Changes to a minibinder against an Aliidiomarina 5-formyltetrahydrofolate cyclo-ligase

Target, 5-formyltetrahydrofolate cyclo-ligase from Aliidiomarina: MTRVQLRTQLRQARQALSAEEQKSAAQRVCNHLLNLPQVQSASTLATYIASPSELSLTPFIQALWSQGKRVVVPVVDPQQAGLMWFMPYQPSTPLQTTSLGIHEPLLDTDKAVPLAAIDVMCTPLVGFDQHGQRMGMGGGYYDRLLAPWFAGEHSHLLPIGVAHDCQYVDTLPSEAWDIPLPLVITPSKLWQFS

Starting minibinder: MKFKKENKSELMRDLARIFYIFDSAEEFVDFYAVRSDESKEDVLEKVEEFLEEVKKFATNDEFRKRIENWLKEGKEYKEKLEEEEQ

Structure prediction before any mutation:
């Protein structure tokens, strides 16, 4: 099975979850995240606004706002491949909708928050395995973003994979540029690697 | 999803978002066909039209290379689907 075929299969499994299962999953992951000391002590957290098939972080984002934390979300650069910017996201932030139904803030690179200022990053994924290997969306954006972190820069940053339980596989075919994660949270479990 | 767009800025945002999510043309076509409840053949035509249009505006080398690769992949996938219909 190719990586493309596996990614498609895992996306389909995620899409098959009922609305009730999706809602329950979002709340359970939110509870797991809020119980992490690293989240409790964080000032700036990178999340994402979920596409319809991604695990929703809406309950978590709302909790972070109620605690006065700074929340940022990614916006891909429309002119530079592989580049994304983390934009501040507050309840009053105007959102635009892409043709894929993804909601995002307007891109204003002057207001973007640098990676160095982010304490915790909820990293979306399509698949992960027993060793902490992850298979991301398709464009390698988080792998490029996290490469300096993996190389030892930004040692305060904790990237946390977030996923549905159905996105687990025993062993992923990995690529040389895939960045493994130290922690993945699914509704049923906190997966701690190394 | 609307592929017919006259606004360069919207086209480039759509392209960047699609390339963020998907690794291949086949992957995107399969996803969109399920979501839109359209045939893969109809979706392929829409995707080809979109890629040809955005190609006119994309200046980033990596984007241009991926657009060309996806156009080639789309033709190959179209042939595959035609064989499966036989």
């Amino acid at each position: 099975m190719t990586r493309v075929q596996l990614r498609t299969q895992l996306r389909q499994a995620r899409q098959a979850l009922s609305a009730e299962e999706q809602k329950s999953a979002a709340q359970r992951v939110c509870n797991h995240l809020l119980n992490l000391p690293q989240v409790q002590s964080a000032s700036t957290l990178a999340t994402y606004i979920a596409s319809p098939s991604e695990l929703s972080l809406t309950p978590f984002i709302q909790a972070l706002w109620s605690q006065g934390k700074r929340v940022v979300v990614p916006v891909v650069d429309p002119q530079q491949a592989g580049l994304m910017w983390f934009m501040p996201y507050q309840p009053s932030t105007p959102l635009q909708t892409t043709s894929l139904g993804i909601h995002e803030p307007l891109l204003d690179t002057d207001k973007a928050v640098p990676l160095a200022a982010i304490d915790v990053m909820c990293t979306p994924l399509v698949g992960f395995d027993q060793h902490g290997q992850r298979m991301g969306m398709g464009g390698g954006y988080y792998d490029r973003l996290l490469a300096p972190w993996f190389a030892g820069e930004h040692s305060h940053l904790l990237p946390i994979g977030v996923a549905h339980d159905c996105q687990y596989v025993d062993t992923l075919p990995s690529e040389a540029w895939d960045i493994p994660l130290p922690l993945v949270i699914t509704p049923s479990k906190l997966w701690q690697f190394s | 999803m609307k592929f017919k767009k006259e606004n360069k800025s919207e086209l480039m945002r759509d392209l960047a978002r699609i390339f963020y999510i998907f690794d291949s043309a086949e992957e995107f076509v399969d996803f969109y066909a399920v979501r839109s409840d359209e045939s893969k053949e109809d979706v392929l035509e829409k995707v080809e039209e979109f890629l040809e249009e955005v190609k006119k505006f994309a200046t980033n080398d990596e984007f241009r290379k991926r657009i060309e690769n996806w156009l080639k992949e789309g033709k190959e996938y179209k042939e595959k689907l035609e064989e499966e219909e036989q």

All structures and outcomes here came from computational predictions of the binding interface, with nothing measured in the lab.

Step 1. Upon making the change F63L, the complex with the target was predicted to form about as readily. Phe63, in the binder's fourth helix, had rested against the target loop made by Gln79, Gln80 and Ala81, whereas the smaller leucine reached only Gln79. Elsewhere, some packing was lost, while the backbones of binder Lys2 and Phe57 gained hydrogen bonds to target Ser99 and Gln79. These shifts may have evened out, and the starting design remained the current lead.

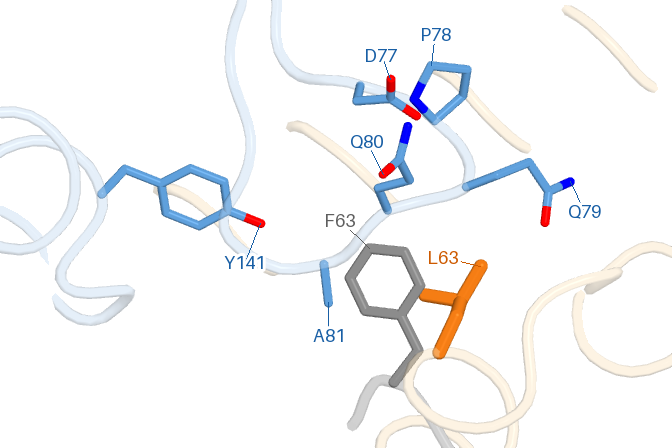
F63L beside target Gln79, Gln80 and Ala81, with the old side chain in gray, the new one in orange and target residues in blue. Here and below, any dashes link polar atoms that lie close in one sampled model; the text goes by what most predictions agree on, which may be fewer bonds.

Step 2. Incorporating Y20S/F63S was expected to reduce affinity sharply, and the variant could not be placed reliably on the target. Tyr20, in the binder's first helix, had sat among target Val76, Met137, Tyr141 and Tyr142, with its backbone hydrogen-bonded to target Gly138 and Gly139. Serine is too small and polar to fill such a hydrophobic pocket, and it offers little surface to the loop that binder Phe63 covered. Losing either ring could have been responsible, and neither change was kept.

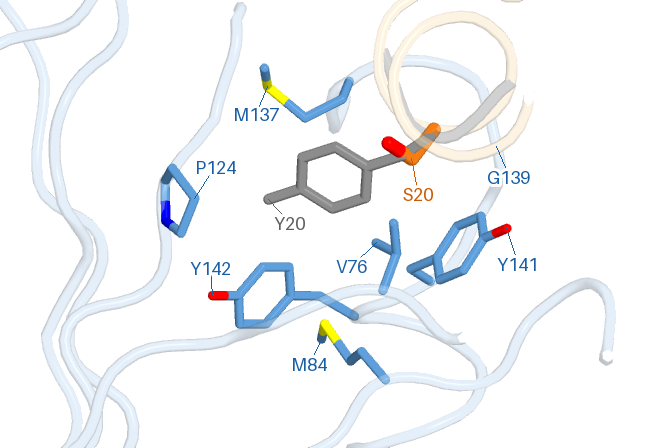
Y20S, laid onto the earlier design's pose, among target Val76, Met137, Tyr141 and Tyr142.

Step 3. M12I/S24I was likely a major setback, leaving the binding arrangement uncertain. Met12, in the binder's first helix, had leaned on target Pro78, while Ser24, in the following loop, only grazed target Val4. Isoleucine branches close to the backbone and may have lacked the reach and flexibility of methionine. At position 24 it also removed a hydroxyl of the kind that often caps the start of a helix. The two effects could not be separated, and the pair was dropped.

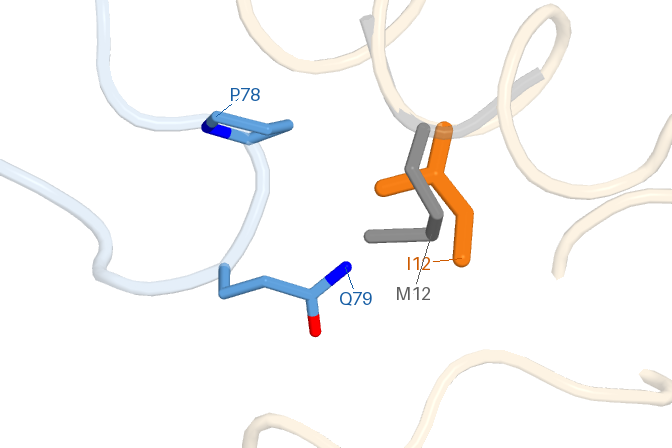
M12I next to target Pro78 and Gln79.

Step 4. Upon introducing E27D/F63N, the modelled complex formed far less readily, with no dependable structure to inspect. Glu27, in the binder's second helix, had made salt bridges to target Arg7 and Arg11. Aspartate keeps the charge but is one carbon shorter, so it may have fallen short of those arginines. Asparagine at binder position 63 meanwhile replaced a broad ring with a small polar group. Either could have mattered, and the starting design stayed in place.

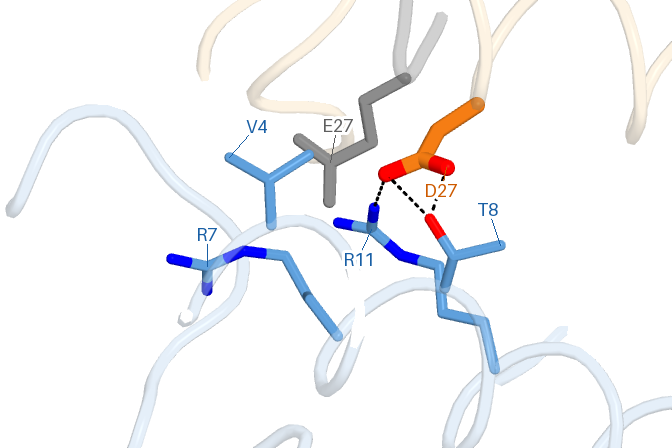
E27D near target Arg7 and Arg11.

Step 5. Incorporating M12F was predicted to reduce affinity. The new ring still touched target Pro78, as the methionine had, but other parts of the binder's first helix lost their hold. Binder Arg13 left target Gln96, binder Asp14 lost its hydrogen bond to the backbone of target Ser99, and binder Ile18 left target Leu100. A stiff, bulky side chain may have nudged the helix out of position, so Met12 was retained.

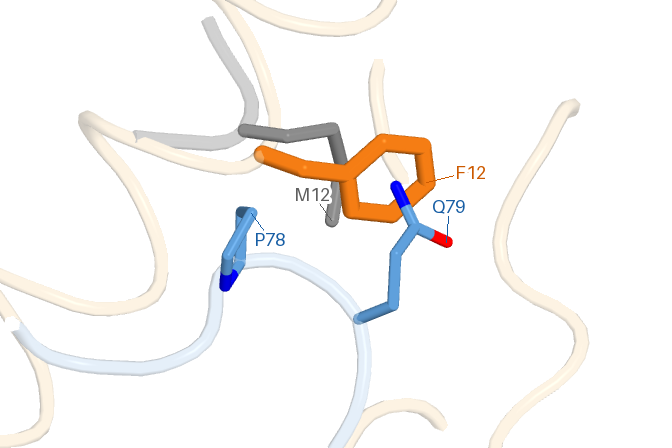
M12F beside target Pro78 and Gln79.

Step 6. D14H/F22Q was likely a serious setback, and the prediction gave no trustworthy placement for the binder. Asp14, in its first helix, had hydrogen-bonded to both the side chain and the backbone of target Ser99, an arrangement that suits a compact carboxylate and would be hard for histidine to copy. Phe22, in the binder loop after that helix, had lain against target Arg11, where glutamine would offer no aromatic face. Both explanations were plausible, and both changes were discarded.

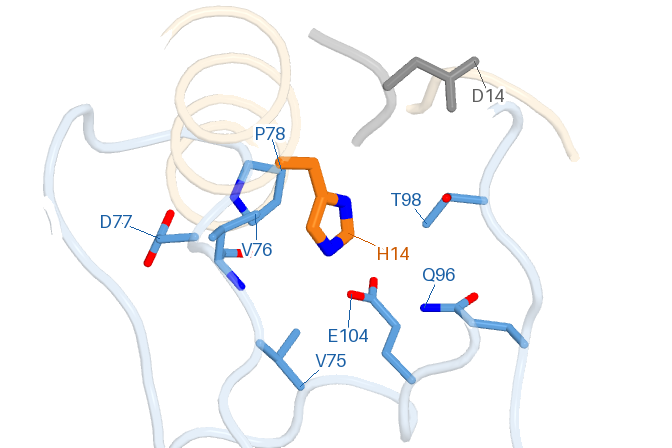
D14H, laid onto the earlier design's pose, with target Val76, Gln96, Thr98 and Glu104.

Step 7. Upon making Y20L/E27F, the complex was computed to form much less readily, and its geometry was unreliable. Leucine kept binder position 20 hydrophobic but lacked the flat ring that had fitted beside target Tyr141 and Tyr142. Phenylalanine at binder position 27 could not form the salt bridges to target Arg7 and Arg11. With shape altered at one site and charge at the other, the cause stayed open, and the current lead was unchanged.

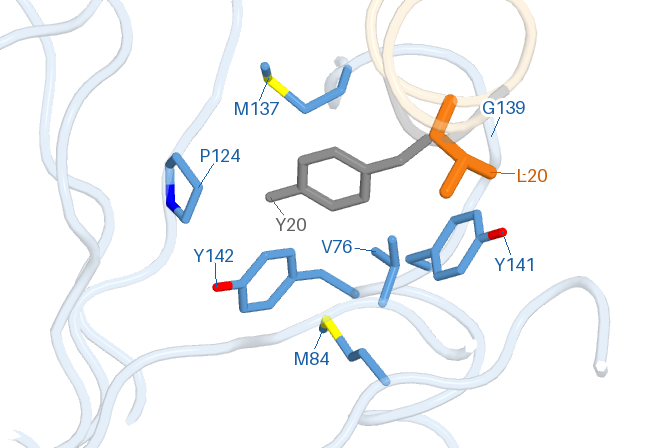
Y20L, laid onto the earlier design's pose, among target Val76, Met137, Tyr141 and Tyr142.

Step 8. Incorporating F28H/R66T was expected to cut affinity severely, with no convincing model of the complex. Phe28, in the binder's second helix, had packed against target Leu100, and the more polar histidine was probably a poorer partner for that leucine. Arg66, in the binder's fourth helix, had only brushed target Gly139, so its contacts explained little, although threonine is generally less comfortable in a helix. The pair was not carried forward.

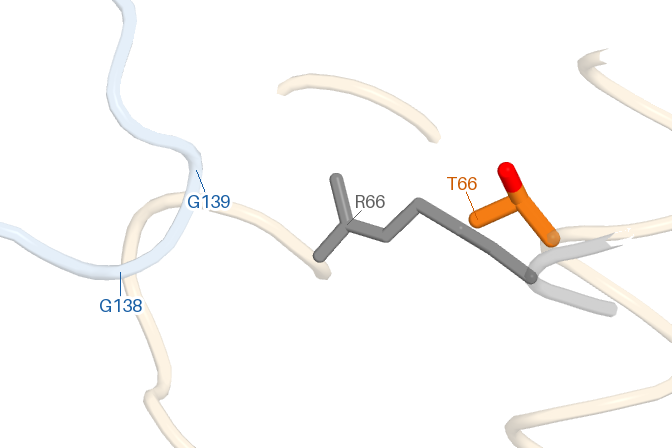
R66T, laid onto the earlier design's pose, near target Gly138 and Gly139.

Step 9. R17H was likely an improvement. Arg17, in the binder's first helix, had touched target Ile102 and formed a salt bridge with target Glu104. Histidine kept both partners, now reaching Glu104 through a hydrogen bond, and also nestled against target Val76 and Thr98. Binder Ile21 gained contact with target Ile102 and a backbone hydrogen bond to target Arg7, while binder Glu26 met target Val4. A compact ring that could both pack and hydrogen-bond seemed to suit this partly hydrophobic site better than a long charged chain. This variant became the current lead.

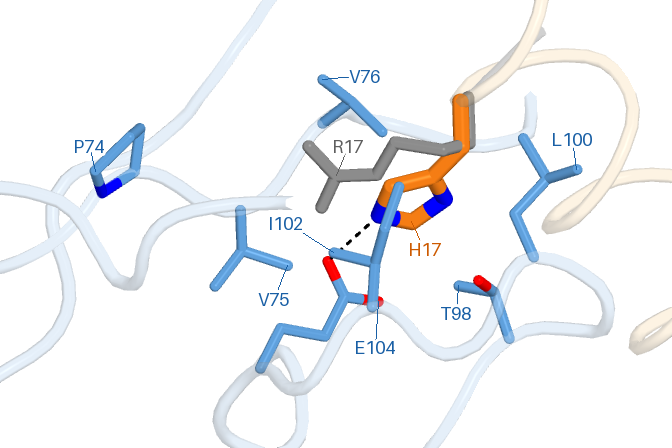
R17H among target Val76, Thr98, Ile102 and Glu104.

Step 10. Upon adding R13N/D23W, the complex was predicted to form far less readily, and no clear binding mode emerged. In the current lead, Arg13 of the first helix had touched target Gln96, hydrogen-bonded to the backbone of target Thr97 and paired with target Glu104. Binder Asp23, in the loop after that helix, had formed salt bridges with target Arg3 and Arg7 and a hydrogen bond to the backbone of target Gly139. Each change removed a complementary charge, and tryptophan may also have crowded the loop. Neither was kept.

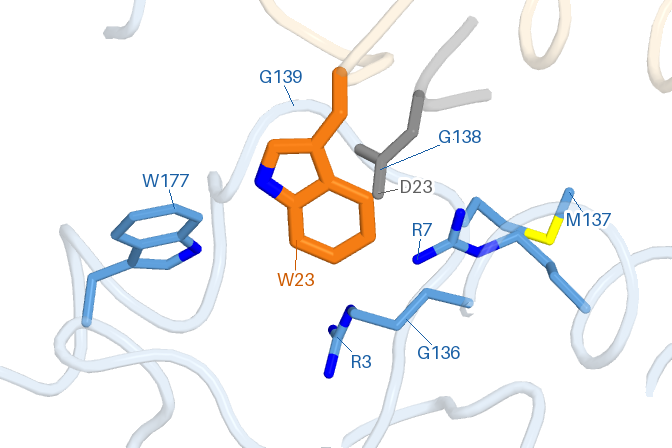
D23W near target Arg3, Arg7, Gly138 and Gly139.

Step 11. Incorporating F19H/D23E was expected to boost affinity. Phe19, in the binder's first helix, had only skimmed target Gly138, Gly139 and Tyr141. Histidine there settled against target Ala81 and Tyr141, and its backbone hydrogen-bonded to Gly139. Binder Glu23 gave up the aspartate's hydrogen bond to Gly139 but preserved the salt bridges to target Arg3 and Arg7, and its longer chain added packing with Arg3 and Gly138. The closer fit apparently outweighed the hydrogen bonds lost by binder Ile21 and Arg35, though neither change could be credited alone. Both joined R17H in the current lead.

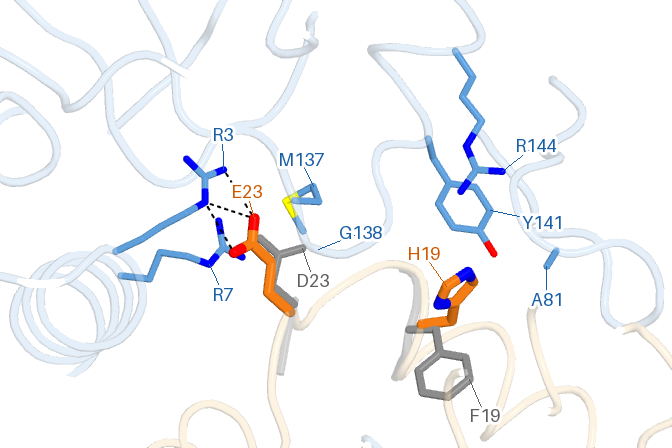
F19H/D23E with target Arg3, Arg7, Ala81, Gly138 and Tyr141.

Step 12. D14A/N60D was likely a setback. Alanine at binder position 14 could not replace the aspartate's hydrogen bonds to target Ser99 and made no lasting contact. Nearby, binder Lys2 and Phe3 lost their hold on target Ser99 and Leu100. Binder position 60, in a loop, went from a faint touch on target residues 79 to 81 to resting against Gln80. Loosening around Ser99 seemed the likelier cause, although the changes were not tried separately, and the pair was dropped.

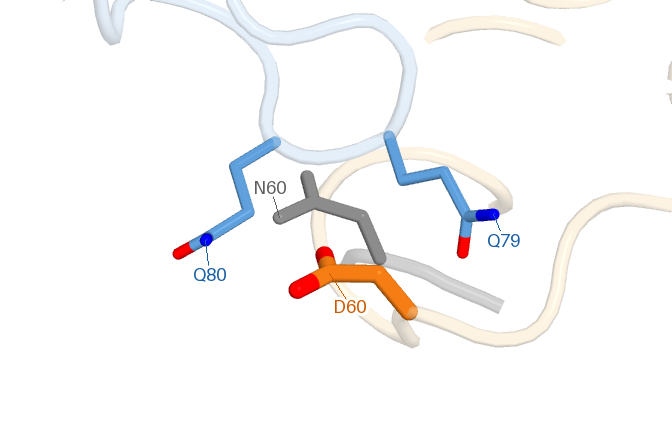
N60D beside target Gln79 and Gln80, with the old binder laid onto the new pose.

Step 13. Upon introducing E26V/F63I, the modelled complex formed much less readily. Glu26, in the binder's second helix, had lain against target Val4, and valine made no consistent contact in its place. Binder Phe63 had spanned target Pro78 through Ala81, whereas isoleucine reached only Gln79. Binder Met12 also lost target Pro78, and binder Asp14 lost part of its grip on target Ser99. Shorter, branched side chains may have thinned the interface at both sites, and the current lead stood.

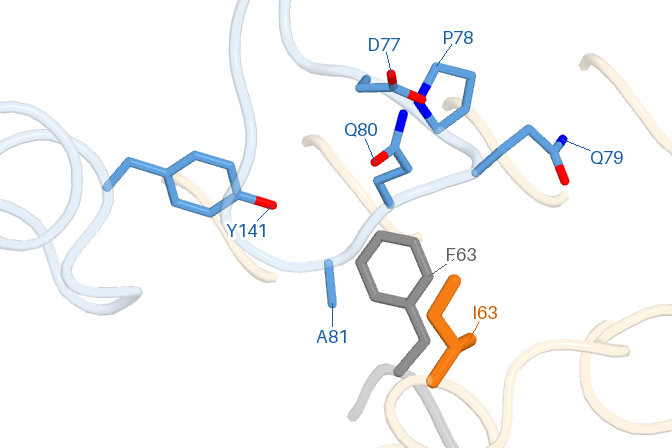
F63I against target Pro78, Gln79, Gln80 and Ala81.

Step 14. Incorporating Y20H/I21E was predicted to leave affinity essentially unaltered. Histidine at binder position 20 kept contact with target Val76, Tyr141 and Tyr142 and the backbone bond to Gly139, but lost Met137 and the bond to Gly138. A smaller ring could apparently do much of the tyrosine's job. Glutamate at binder position 21 kept the backbone bond to target Arg11, but lost the one to Gly138, gave up packing with Ile102 and Met137, and sat near the like-charged target Glu54. Despite small gains elsewhere, the contacts did not fully explain this tolerance. The pair was not adopted.

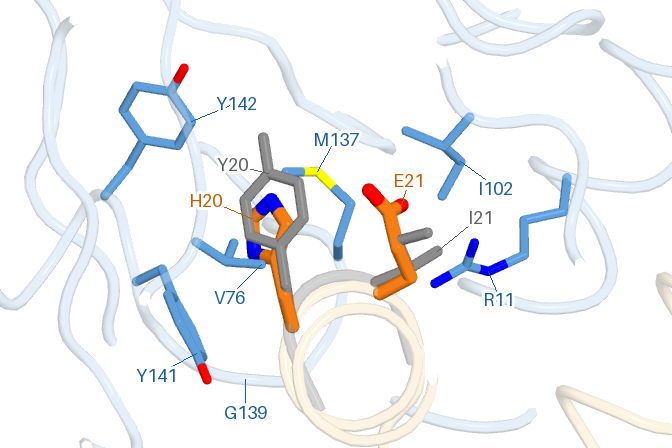
Y20H/I21E with target Arg11, Val76, Ile102, Met137, Tyr141 and Tyr142.

Step 15. F63L, now made in the current lead, was likely a setback. Where the phenylalanine had covered target Pro78 through Ala81, leucine only glanced off Gln79 and Ala81. Binder His19 also lost target Ala81, and new contacts from binder Asn60 and Arg66 evidently did not compensate. The same change had been neutral in step 1, so the ring may have mattered more once His19 shared this loop with it. Phe63 was retained.

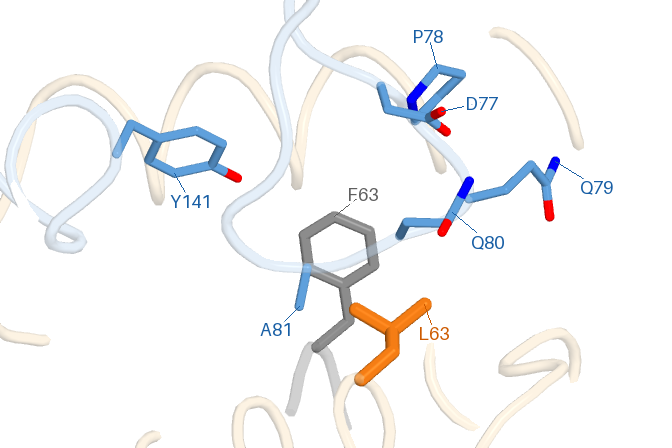
F63L near target Pro78, Gln79, Gln80 and Ala81.

Step 16. Upon making R35Q, the complex was computed to form about as readily. Arg35, in the binder's second helix, had touched target Pro52 without forming a salt bridge, so its charge was probably dispensable. Glutamine kept that contact and added a hydrogen bond to target Gln15, while binder Glu23 lost its hold on target Arg3 and binder Ile21 left target Met137. The trade looked even, and the change was not kept.

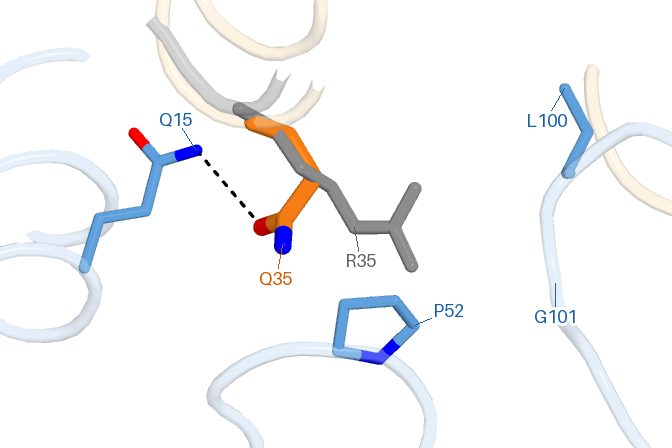
R35Q beside target Gln15 and Pro52.

The best design overall came from step 11 and carried R17H/F19H/D23E. It was predicted to bind far better than the start, with a confidently modelled interface.

Final sequence: MKFKKENKSELMRDLAHIHYIFESAEEFVDFYAVRSDESKEDVLEKVEEFLEEVKKFATNDEFRKRIENWLKEGKEYKEKLEEEEQ

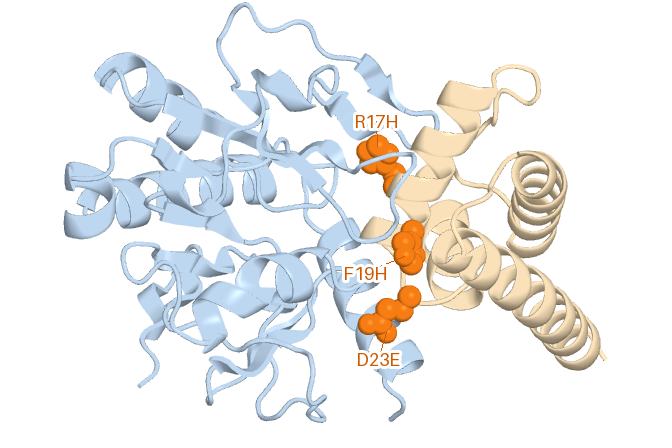
The final complex, with the target in pale blue, the binder in pale orange and the side chains that differ from the start as orange spheres.

For this target, the predictions favored a binder whose first helix set rings into the surface around target Val76 and Tyr141. Histidine suited binder position 17, where it could pack while hydrogen-bonding to target Glu104. Position 20 appeared to want a ring, either tyrosine or, alongside I21E, histidine. His19 was favored together with Glu23. Acidic side chains at binder positions 23 and 27 matched target Arg3, Arg7 and Arg11, while binder Asp14 held target Ser99 and binder Arg13 paired with target Glu104. Flexible Met12 and broad Phe63 on the binder covered the target loop from Pro78 to Ala81, and binder Phe22 and Phe28 met target Arg11 and Leu100. Binder position 35 accepted either arginine or glutamine.

The clearest things to avoid, each predicted to weaken binding as a single change, were phenylalanine at binder position 12 and, in the improved design, leucine at 63. The predictions also disfavored variants that removed the charges at binder positions 13, 14, 23 or 27, shortened Glu27, or put non-aromatic side chains at 20 or 22 or histidine at 28, though that evidence came only from paired changes.